A methionine near the end of the target chain offered a greasy side chain at a site otherwise rich in arginine and glutamate. The target was a diguanylate cyclase from Rhodanobacteraceae, possibly a single domain of it, and the binder was a nanobody. All structures here were modeled, so every effect on binding should be read as a prediction, with nothing measured.

Target sequence: MADHRDLGGSVFVAELERAQAEATTLRSPLSLLVIDIDHFKQINDQHGHAIGDRCLIGFSEQLRHVFAGLGELPARLGGEEFAVLLPGHREAQATLRAEAFRVGLAAAAVVPELPELRIRVSIGVAEFTPERHTGNDAFLIEADRALYRAKYEGRDRVCPASMSRT

Starting nanobody: QVQLVETGGGLVQAGGSLRLSCAASGNIFRILAAGWFRQAPGKQRELVAAIDRDGSTSYADSVKGRFTISRDNTKGSVYLQMNSLKPEDTAVYYCAALVKNVGGRTRTYWGRGTQVTVSS

In silico complex, binder last:
């Protein structure tokens, strides 16, 4: 996992498109996490932007450490928003790995000089379904809607997209 | 409010089998996803098996063909059948479940873990 893939933007979009095509061709599972750091503005307001930036660096290190499997791609979408592309993962598998990450992050001191500063995240999870994800952004949009639900339900949680389907 | 309790761990010789059970109790409307993690000393907690709401299963490559996850929706129980055990399967095994509570909130719960030790 090269760190140039953490630059986000066009690299992540290209890999997202490639992974969807591969999953369609191979009929293999593919899941996506979209992650937002809860209350990041408050961290900046209370500790300054230098500490906020160190939080983002420490967070990114944790994300790469946990999601280091073959083909797994953590990326920064911008600001305090991140994503993880998980080839070979069904929604339940991705959801539970996201939960393990969330719990582990809350127990970690991502800025060692401020060990009491703990980071909480909201996470949306979607599984790629070629039949439903026919537009350029449909897969990412579904994961983002699940993230929005996690925030709406009170933050500090993981919400799979399927919880909205009856 | 919700408790997950693992049973079935213990000491077993290589090649043997164990069946882990995870009993869920409390304010449960629906289990949306459940799974088994394991953690050996000095290692990260690893998801080994997961089962979704519709019964679809998934496994880590290291346990495929040897481990089987299942659930009993009437009892609210989740099981892990572990066959052909190897010393590298030695770990504390944790049950986890994403639960929709009565009242509509959704939260993941974890058990306290059960030790599995596989001797050579």
């Amino acid at each position: 996992m090269a760190d140039h893939r953490d630059l986000g933007g066009s690299v992540f979009v290209a890999e997202l498109e490639r992974a969807q095509a591969e999953a369609t061709t191979l009929r293999s599972p593919l899941s996506l996490l979209v992650i937002d750091i809860d209350h990041f503005k408050q961290i900046n307001d209370q500790h300054g932007h230098a500490i906020g930036d160190r939080c983002l660096i420490g967070f990114s290190e944790q994300l790469r450490h946990v999601f280091a499997g073959l083909g797994e791609l953590p990326a920064r979408l911008g600001g305090e928003e991140f994503a993880v592309l998980l080839p070979g993962h069904r929604e339940a598998q991705a959801t539970l790995r996201a939960e393990a990450f969330r719990v582990g992050l809350a127990a970690a001191a991502v800025v060692p000089e401020l060990p009491e500063l703990r980071i909480r995240v909201s996470i949306g999870v979607a599984e790629f379904t070629p039949e439903r994800h026919t537009g350029n952004d449909a897969f990412l949009i579904e994961a983002d809607r699940a993230l929005y639900r996690a925030k709406y339900e009170g933050r500090d949680r993981v919400c799979p997209a399927s919880m909205s389907r009856t | 409010q919700v408790q997950l309790v693992e049973t079935g761990g213990g000491l077993v010789q290589a090649g043997g089998s164990l069946r882990l059970s995870c009993a869920a109790s409390g304010n449960i409307f629906r289990i949306l996803a459940a799974g088994w993690f394991r953690q050996a000393p000095g290692k990260q907690r690893e998801l080994v098996a997961a089962i979704d709401r519709d019964g679809s299963t998934s496994y880590a490559d290291s346990v495929k063909g040897r481990f089987t996850i299942s659930r009993d929706n009437t009892k609210g129980s989740v099981y892990l059948q572990m066959n052909s055990l190897k010393p590298e399967d030695t770990a504390v095994y944790y049950c986890a479940a994403l639960v929709k509570n009565v009242g509509g909130r959704t939260r993941t719960y974890w058990g306290r873990g059960t030790q599995v030790t596989v001797s050579s």

Numbering ran sequentially along each chain, not by an antibody scheme. The nanobody's framework residues Phe37, Leu47 and Trp110 lay against a target helix running from Ala92 to Ala100, while its CDR1 and CDR3 loops reached Met163 and a strand bearing Arg157 and Pro160. Each trial was compared with the baseline, the best design up to that point.

## Trial 1: T108L

The binder's Thr108, in CDR3, packed against the target's Glu99 and hydrogen-bonded to it. Leucine was predicted to be very harmful, and the edit was dropped. The variant had no reliable docking position to inspect. Leucine lacks the hydroxyl and branches farther from the backbone, so its shape may have fitted poorly.

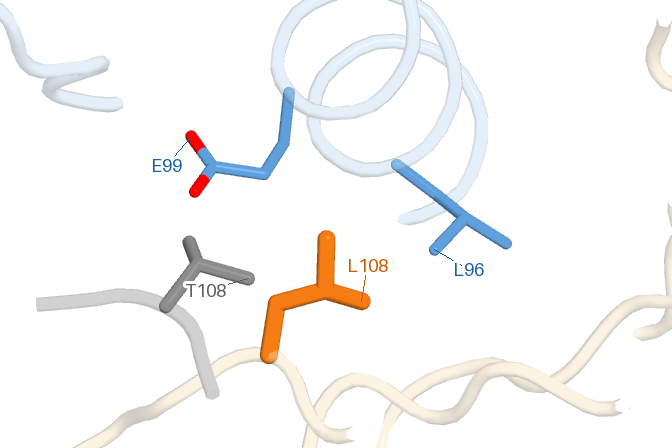
T108L beside the target's Leu96 and Glu99, with the old side chain gray, the new one orange and target residues blue. Throughout, dashed lines are the polar contacts of just the one model drawn; a bond that most other predictions lack is treated as absent in the text.

## Trial 2: D52F

Asp52 in the binder's CDR2 only grazed the target's Ala92. Phenylalanine here was predicted to be strongly harmful and was discarded. No dependable complex emerged, perhaps because a large, oily ring could not be accommodated where a short, charged side chain had been.

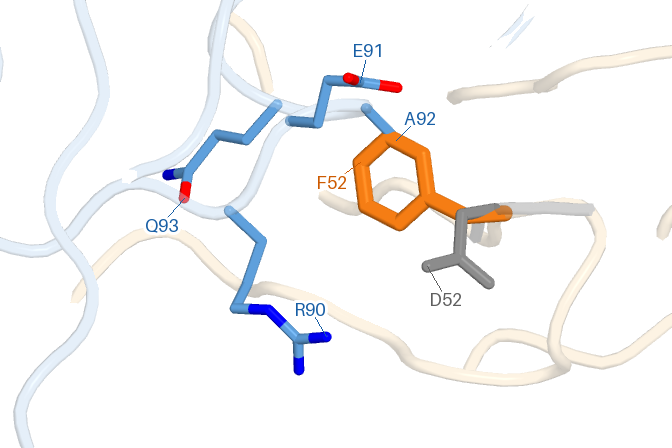
D52F, overlaid on the earlier pose, near the target's Arg90, Glu91, Ala92 and Gln93.

## Trial 3: Y59Q

The binder's Tyr59, also in CDR2, brushed the target's Gln93. The swap was predicted to be harmless, but without a gain it was not kept. Glutamine made the same faint contact, suggesting that the interface asked little of this side chain.

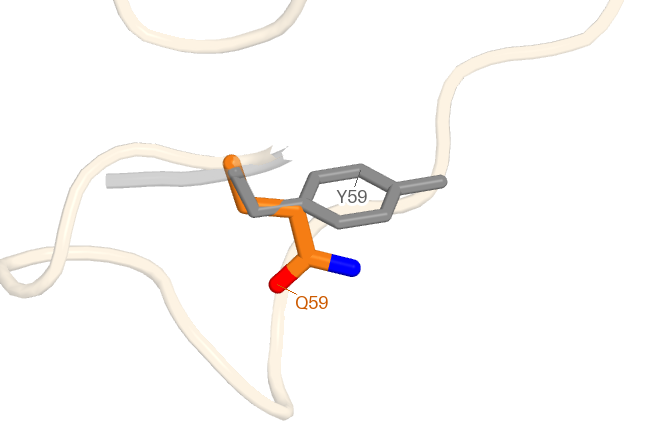
Y59Q, with no target residue near enough to be drawn.

## Trial 4: L32Y

Leu32 in the binder's CDR1 rested on the target's Met163. Tyrosine was predicted to be helpful and entered the baseline. It kept that contact, while the binder's Trp110 gained packing against the target's Glu99. Aromatic rings pair well with methionine, and the broader face probably covered it better.

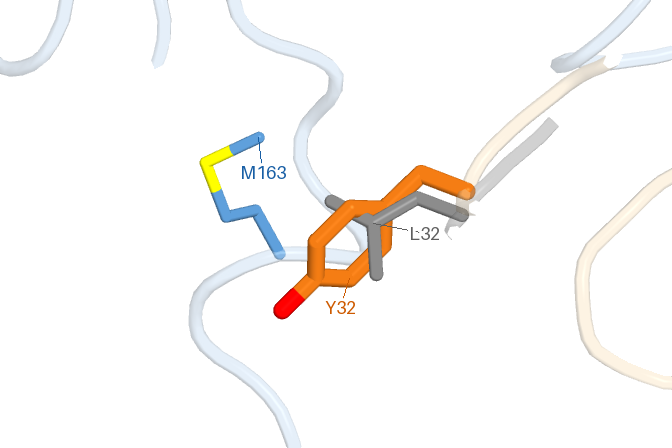
L32Y next to the target's Met163.

## Trial 5: R105S

The binder's Arg105, in CDR3, hydrogen-bonded to the backbone of the target's Glu153 but sat near the equally positive Arg157. The edit was predicted to be helpful and was carried forward. Serine made no lasting contact, and the binder's Lys100 was no longer close to the target's Arg149. Relief of charge repulsion apparently outweighed the lost bond.

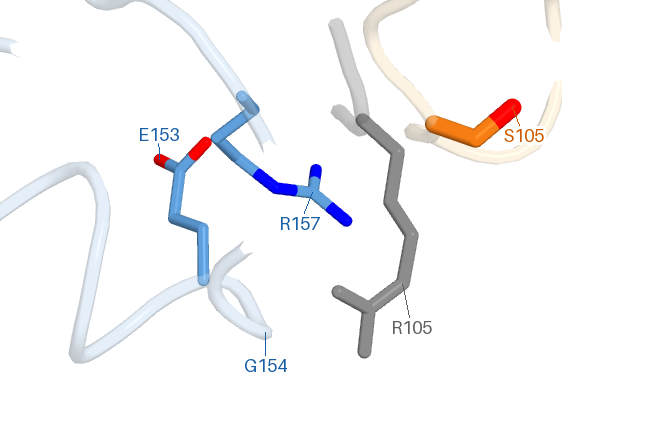
R105S near the target's Glu153, Gly154 and Arg157.

## Trial 6: I51M+T108Q

In the binder, Ile51 of CDR2 skimmed the target's Ala92, and Thr108 still packed on and hydrogen-bonded to Glu99. Together the edits were predicted to be very harmful, and neither was kept. The binder found no convincing placement. Both replaced a β-branched side chain, one that forks right beside the backbone, with a longer, more flexible one. That may have cost local rigidity, though the blame could not be divided.

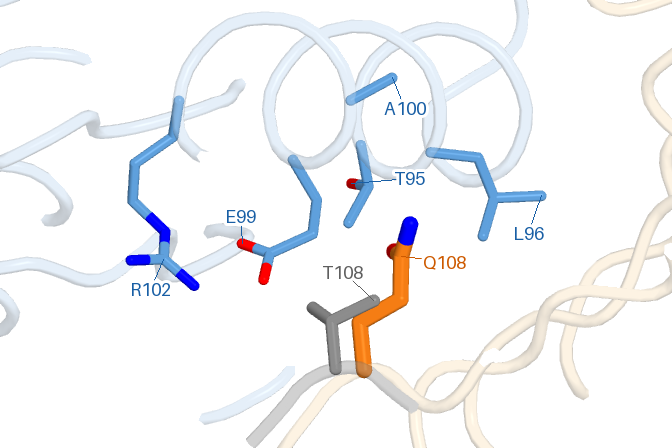
T108Q among the target's Thr95, Leu96, Glu99, Ala100 and Arg102.

## Trial 7: S105T+T106S

In the baseline's CDR3, Ser105 had no stable partner and Thr106 leaned on the target's Met163. Predicted to be helpful, the pair was adopted. Thr105 hydrogen-bonded to the target's Arg157. Ser106 still touched Met163, hydrogen-bonded to Glu153 and made a backbone hydrogen bond with Arg157. Small hydroxyl groups seemed to suit this mixed-charge patch, though neither edit could be credited alone.

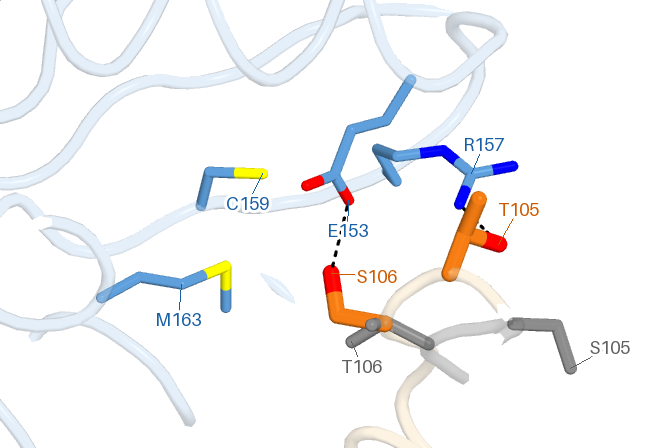
S105T+T106S with the target's Glu153, Arg157, Cys159 and Met163.

## Trial 8: I51V+D52Y+R107T

The binder's Ile51 and Asp52 lightly touched the target's Ala92, and Arg107 in CDR3 lay near the like charge of Arg157. The set was predicted to be severely harmful and was rejected.

Tyr52 packed on the target's Ala92 and Gln93, Val51 and Thr107 had no persistent contacts, and the binder shifted. Its Asp54 gained a salt bridge to the target's Arg90, and its Leu98 met Thr95 and Leu96. However, its Ala33, Gln44 and Leu47 lost contacts with the target's Ala92, His65 and Gln93, respectively. The ring at 52 may have pushed the binder aside, as trial 2 would suggest, but the other edits could have contributed.

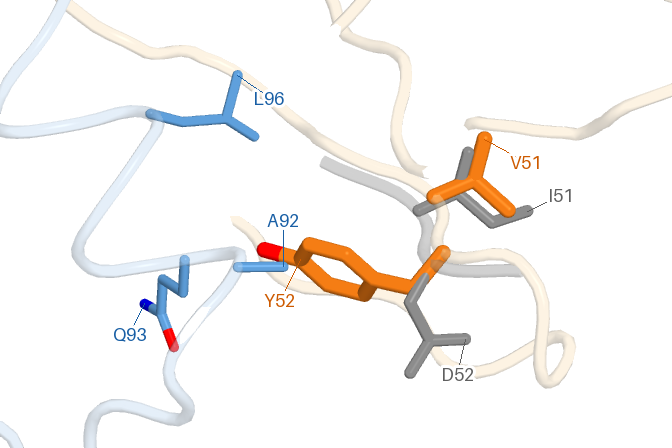
I51V and D52Y near the target's Ala92, Gln93 and Leu96, with the old binder overlaid on the new pose.

## Trial 9: R30Q+G35S+S106G

In the binder's CDR1, Arg30 grazed the target's Arg165 and Thr166, and Gly35 grazed Leu96. Ser106 held its contacts with the target's Glu153, Arg157 and Met163. This combination was predicted to be highly harmful and was set aside. No trustworthy pose remained. Glycine at 106 removed a bonding hydroxyl and may have loosened the loop, while serine at 35 might have crowded Leu96, but no cause was isolated.

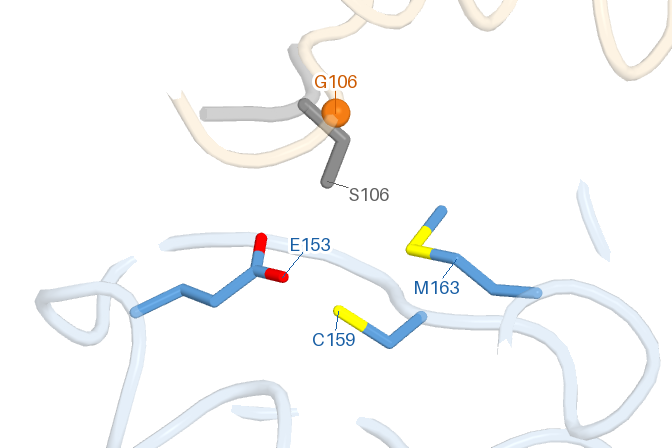
S106G, overlaid on the earlier pose, near the target's Glu153, Cys159 and Met163.

## Trial 10: A34R

Ala34 in the binder's CDR1 made marginal contact with the target's Leu96. Arginine was predicted to be very harmful, so alanine stayed.

The new side chain touched Leu96 just as lightly, yet the binder moved. Its Ala33 and Ala50 came off the target's Ala92, and its Arg53 lost a hydrogen bond to the backbone of Ser162. New contacts, from the binder's Ser56 to Arg90 and its Leu98 to Ala92 and Thr95, did not compensate. The long, charged residue may have disturbed the binder's own packing.

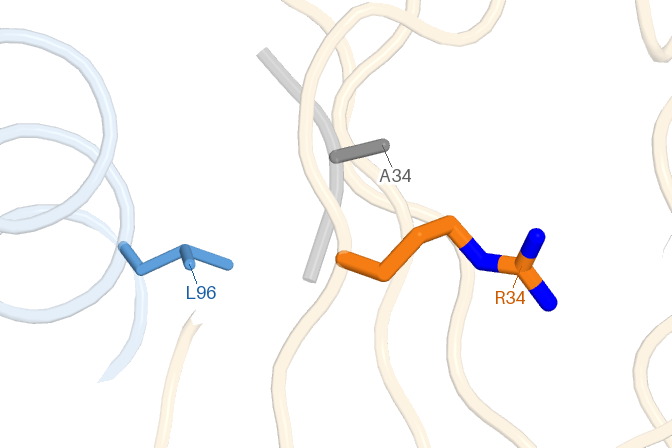
A34R near the target's Leu96.

## Trial 11: S56I

The binder's Ser56, in CDR2, lay just within reach of the target's Arg90. Isoleucine was predicted to be helpful and joined the baseline. Its own contact remained faint. Nearby, the binder's Asp54 formed a salt bridge with the target's Arg165, and Arg53 packed against that arginine despite their like charges. The benefit was probably indirect, through a change in how the loop sat.

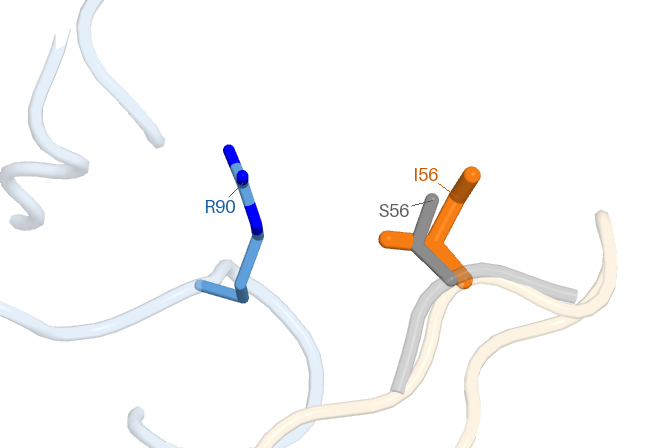
S56I near the target's Arg90.

## Trial 12: A33I

Ala33 in the binder's CDR1 packed on the target's Ala92 and Leu96. The edit was predicted to be neutral, leaving the baseline unchanged.

Isoleucine additionally reached the target's Thr95 and Pro160. The binder's Tyr32 gained packing on Pro160 and hydrogen bonds to Ser162, but its Arg53 lost hydrogen bonds to the backbone of Ser162 and Arg165 and drew away from the latter's charge. Gains and losses apparently cancelled.

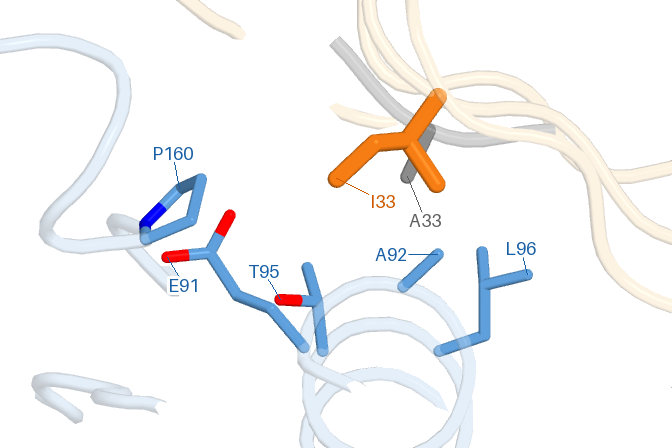
A33I among the target's Glu91, Ala92, Thr95, Leu96 and Pro160.

## Trial 13: A33I+T57A+K100I

The binder's Ala33 again started on the target's Ala92 and Leu96. Thr57 in CDR2 brushed Arg90, and Lys100 in CDR3 had no regular partner. The three edits were predicted to be helpful together, and all were retained.

Ile33 and Tyr32 gained the same contacts as in trial 12, and Arg53 again lost its bonds to the target's backbone. Ala57 made no steady contact, while Ile100 packed on the target's Met163. Since A33I alone had been neutral, the gain needed at least one of the other edits. Trading an idle lysine for hydrophobic contact was a plausible explanation, but it was not tested separately.

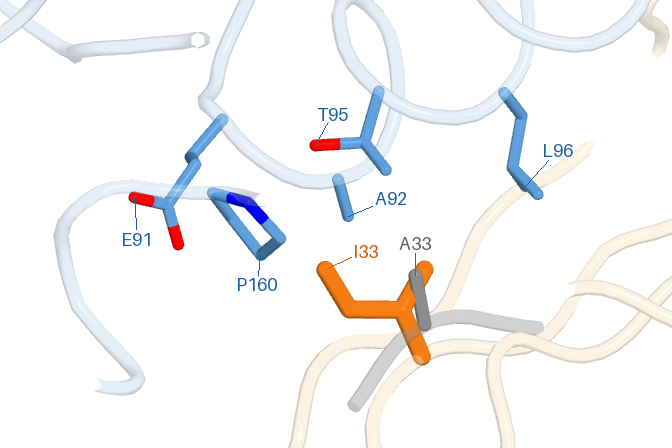
A33I, one of this trial's edits, with the target's Glu91, Ala92, Thr95, Leu96 and Pro160.

## Trial 14: D52I

The binder's Asp52 still only skimmed the target's Ala92. Isoleucine was predicted to be strongly harmful and was not kept. The binder docked differently, with Ile52 against the target's Val103. Every larger, more hydrophobic replacement at 52 had accompanied a lost or altered pose, suggesting that aspartate's size or polarity mattered despite its sparse contact.

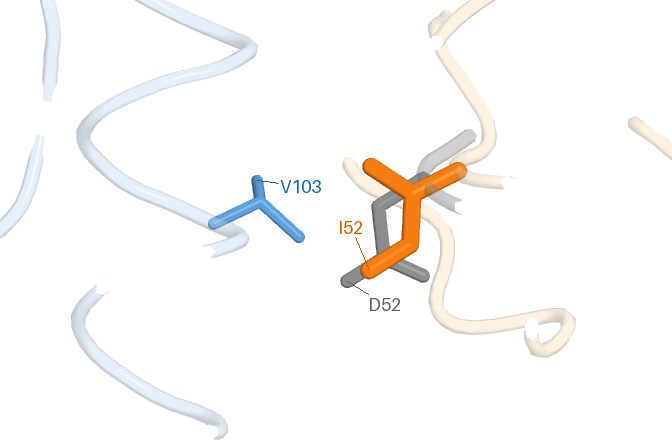
D52I against the target's Val103, with the old binder overlaid on the new pose.

## Trial 15: T108I

In this baseline, the binder's Thr108 packed on the target's Glu99 without its earlier hydrogen bond. The edit was predicted to be harmless, with no gain, so threonine remained. Isoleucine preserved the packing. It shares threonine's β-branch, which leucine and glutamine lack, so shape may have mattered more than the hydroxyl. That inference was tentative, because the baselines differed and glutamine had come with another edit.

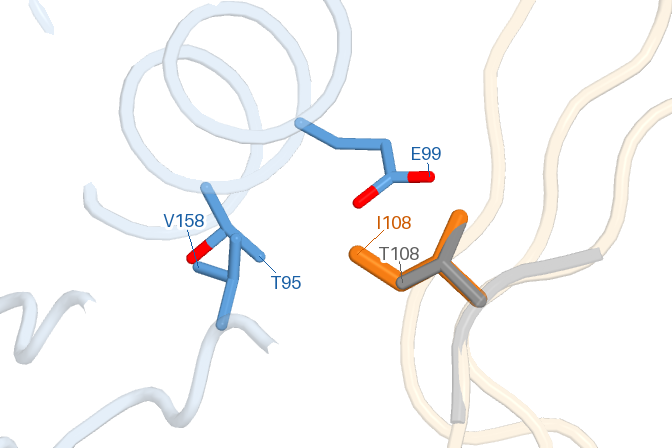
T108I near the target's Thr95, Glu99 and Val158.

## The resulting design

The best design came from trial 13 and carried L32Y+A33I+S56I+T57A+K100I+R105T+T106S. It was predicted to bind far better than the start, with a confidently modeled interface.

Final nanobody: QVQLVETGGGLVQAGGSLRLSCAASGNIFRIYIAGWFRQAPGKQRELVAAIDRDGIASYADSVKGRFTISRDNTKGSVYLQMNSLKPEDTAVYYCAALVINVGGTSRTYWGRGTQVTVSS

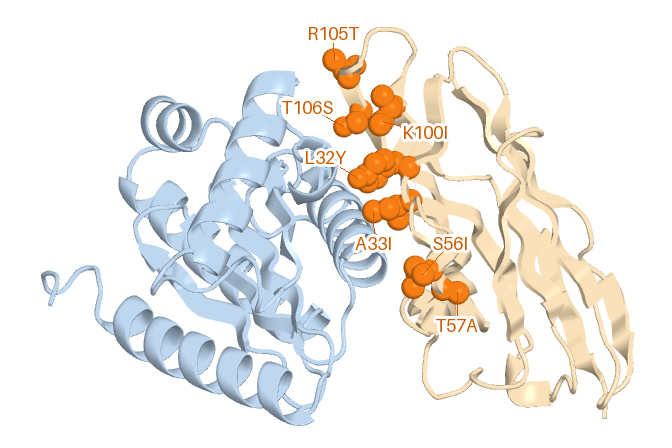
The final complex, with the target pale blue, the binder pale orange and side chains that differ from the start shown as orange spheres.

The predictions favored hydrophobic cover for the target's Met163 and Pro160, supplied by an aromatic ring at binder position 32 and aliphatic side chains at 33, 98 and 100. The target helix was held by the binder's nonpolar Ile33, Phe37, Leu47, Ala50 and Trp110. Hydrogen bonds ran from the binder's Tyr32 and Arg53 to Ser162, from its Gln44 to His65, and from its Trp110 to Glu99.

Near the target's Glu153 and Arg157, the predictions favored small hydroxyl residues at binder positions 105 and 106, although Arg107 remained, salt-bridged to the target's Asp156. They also favored isoleucine at 56 and, tentatively, a β-branched residue at 108. They argued against arginine at 34 or 105, leucine at 108, and bulky hydrophobic replacements for Asp52.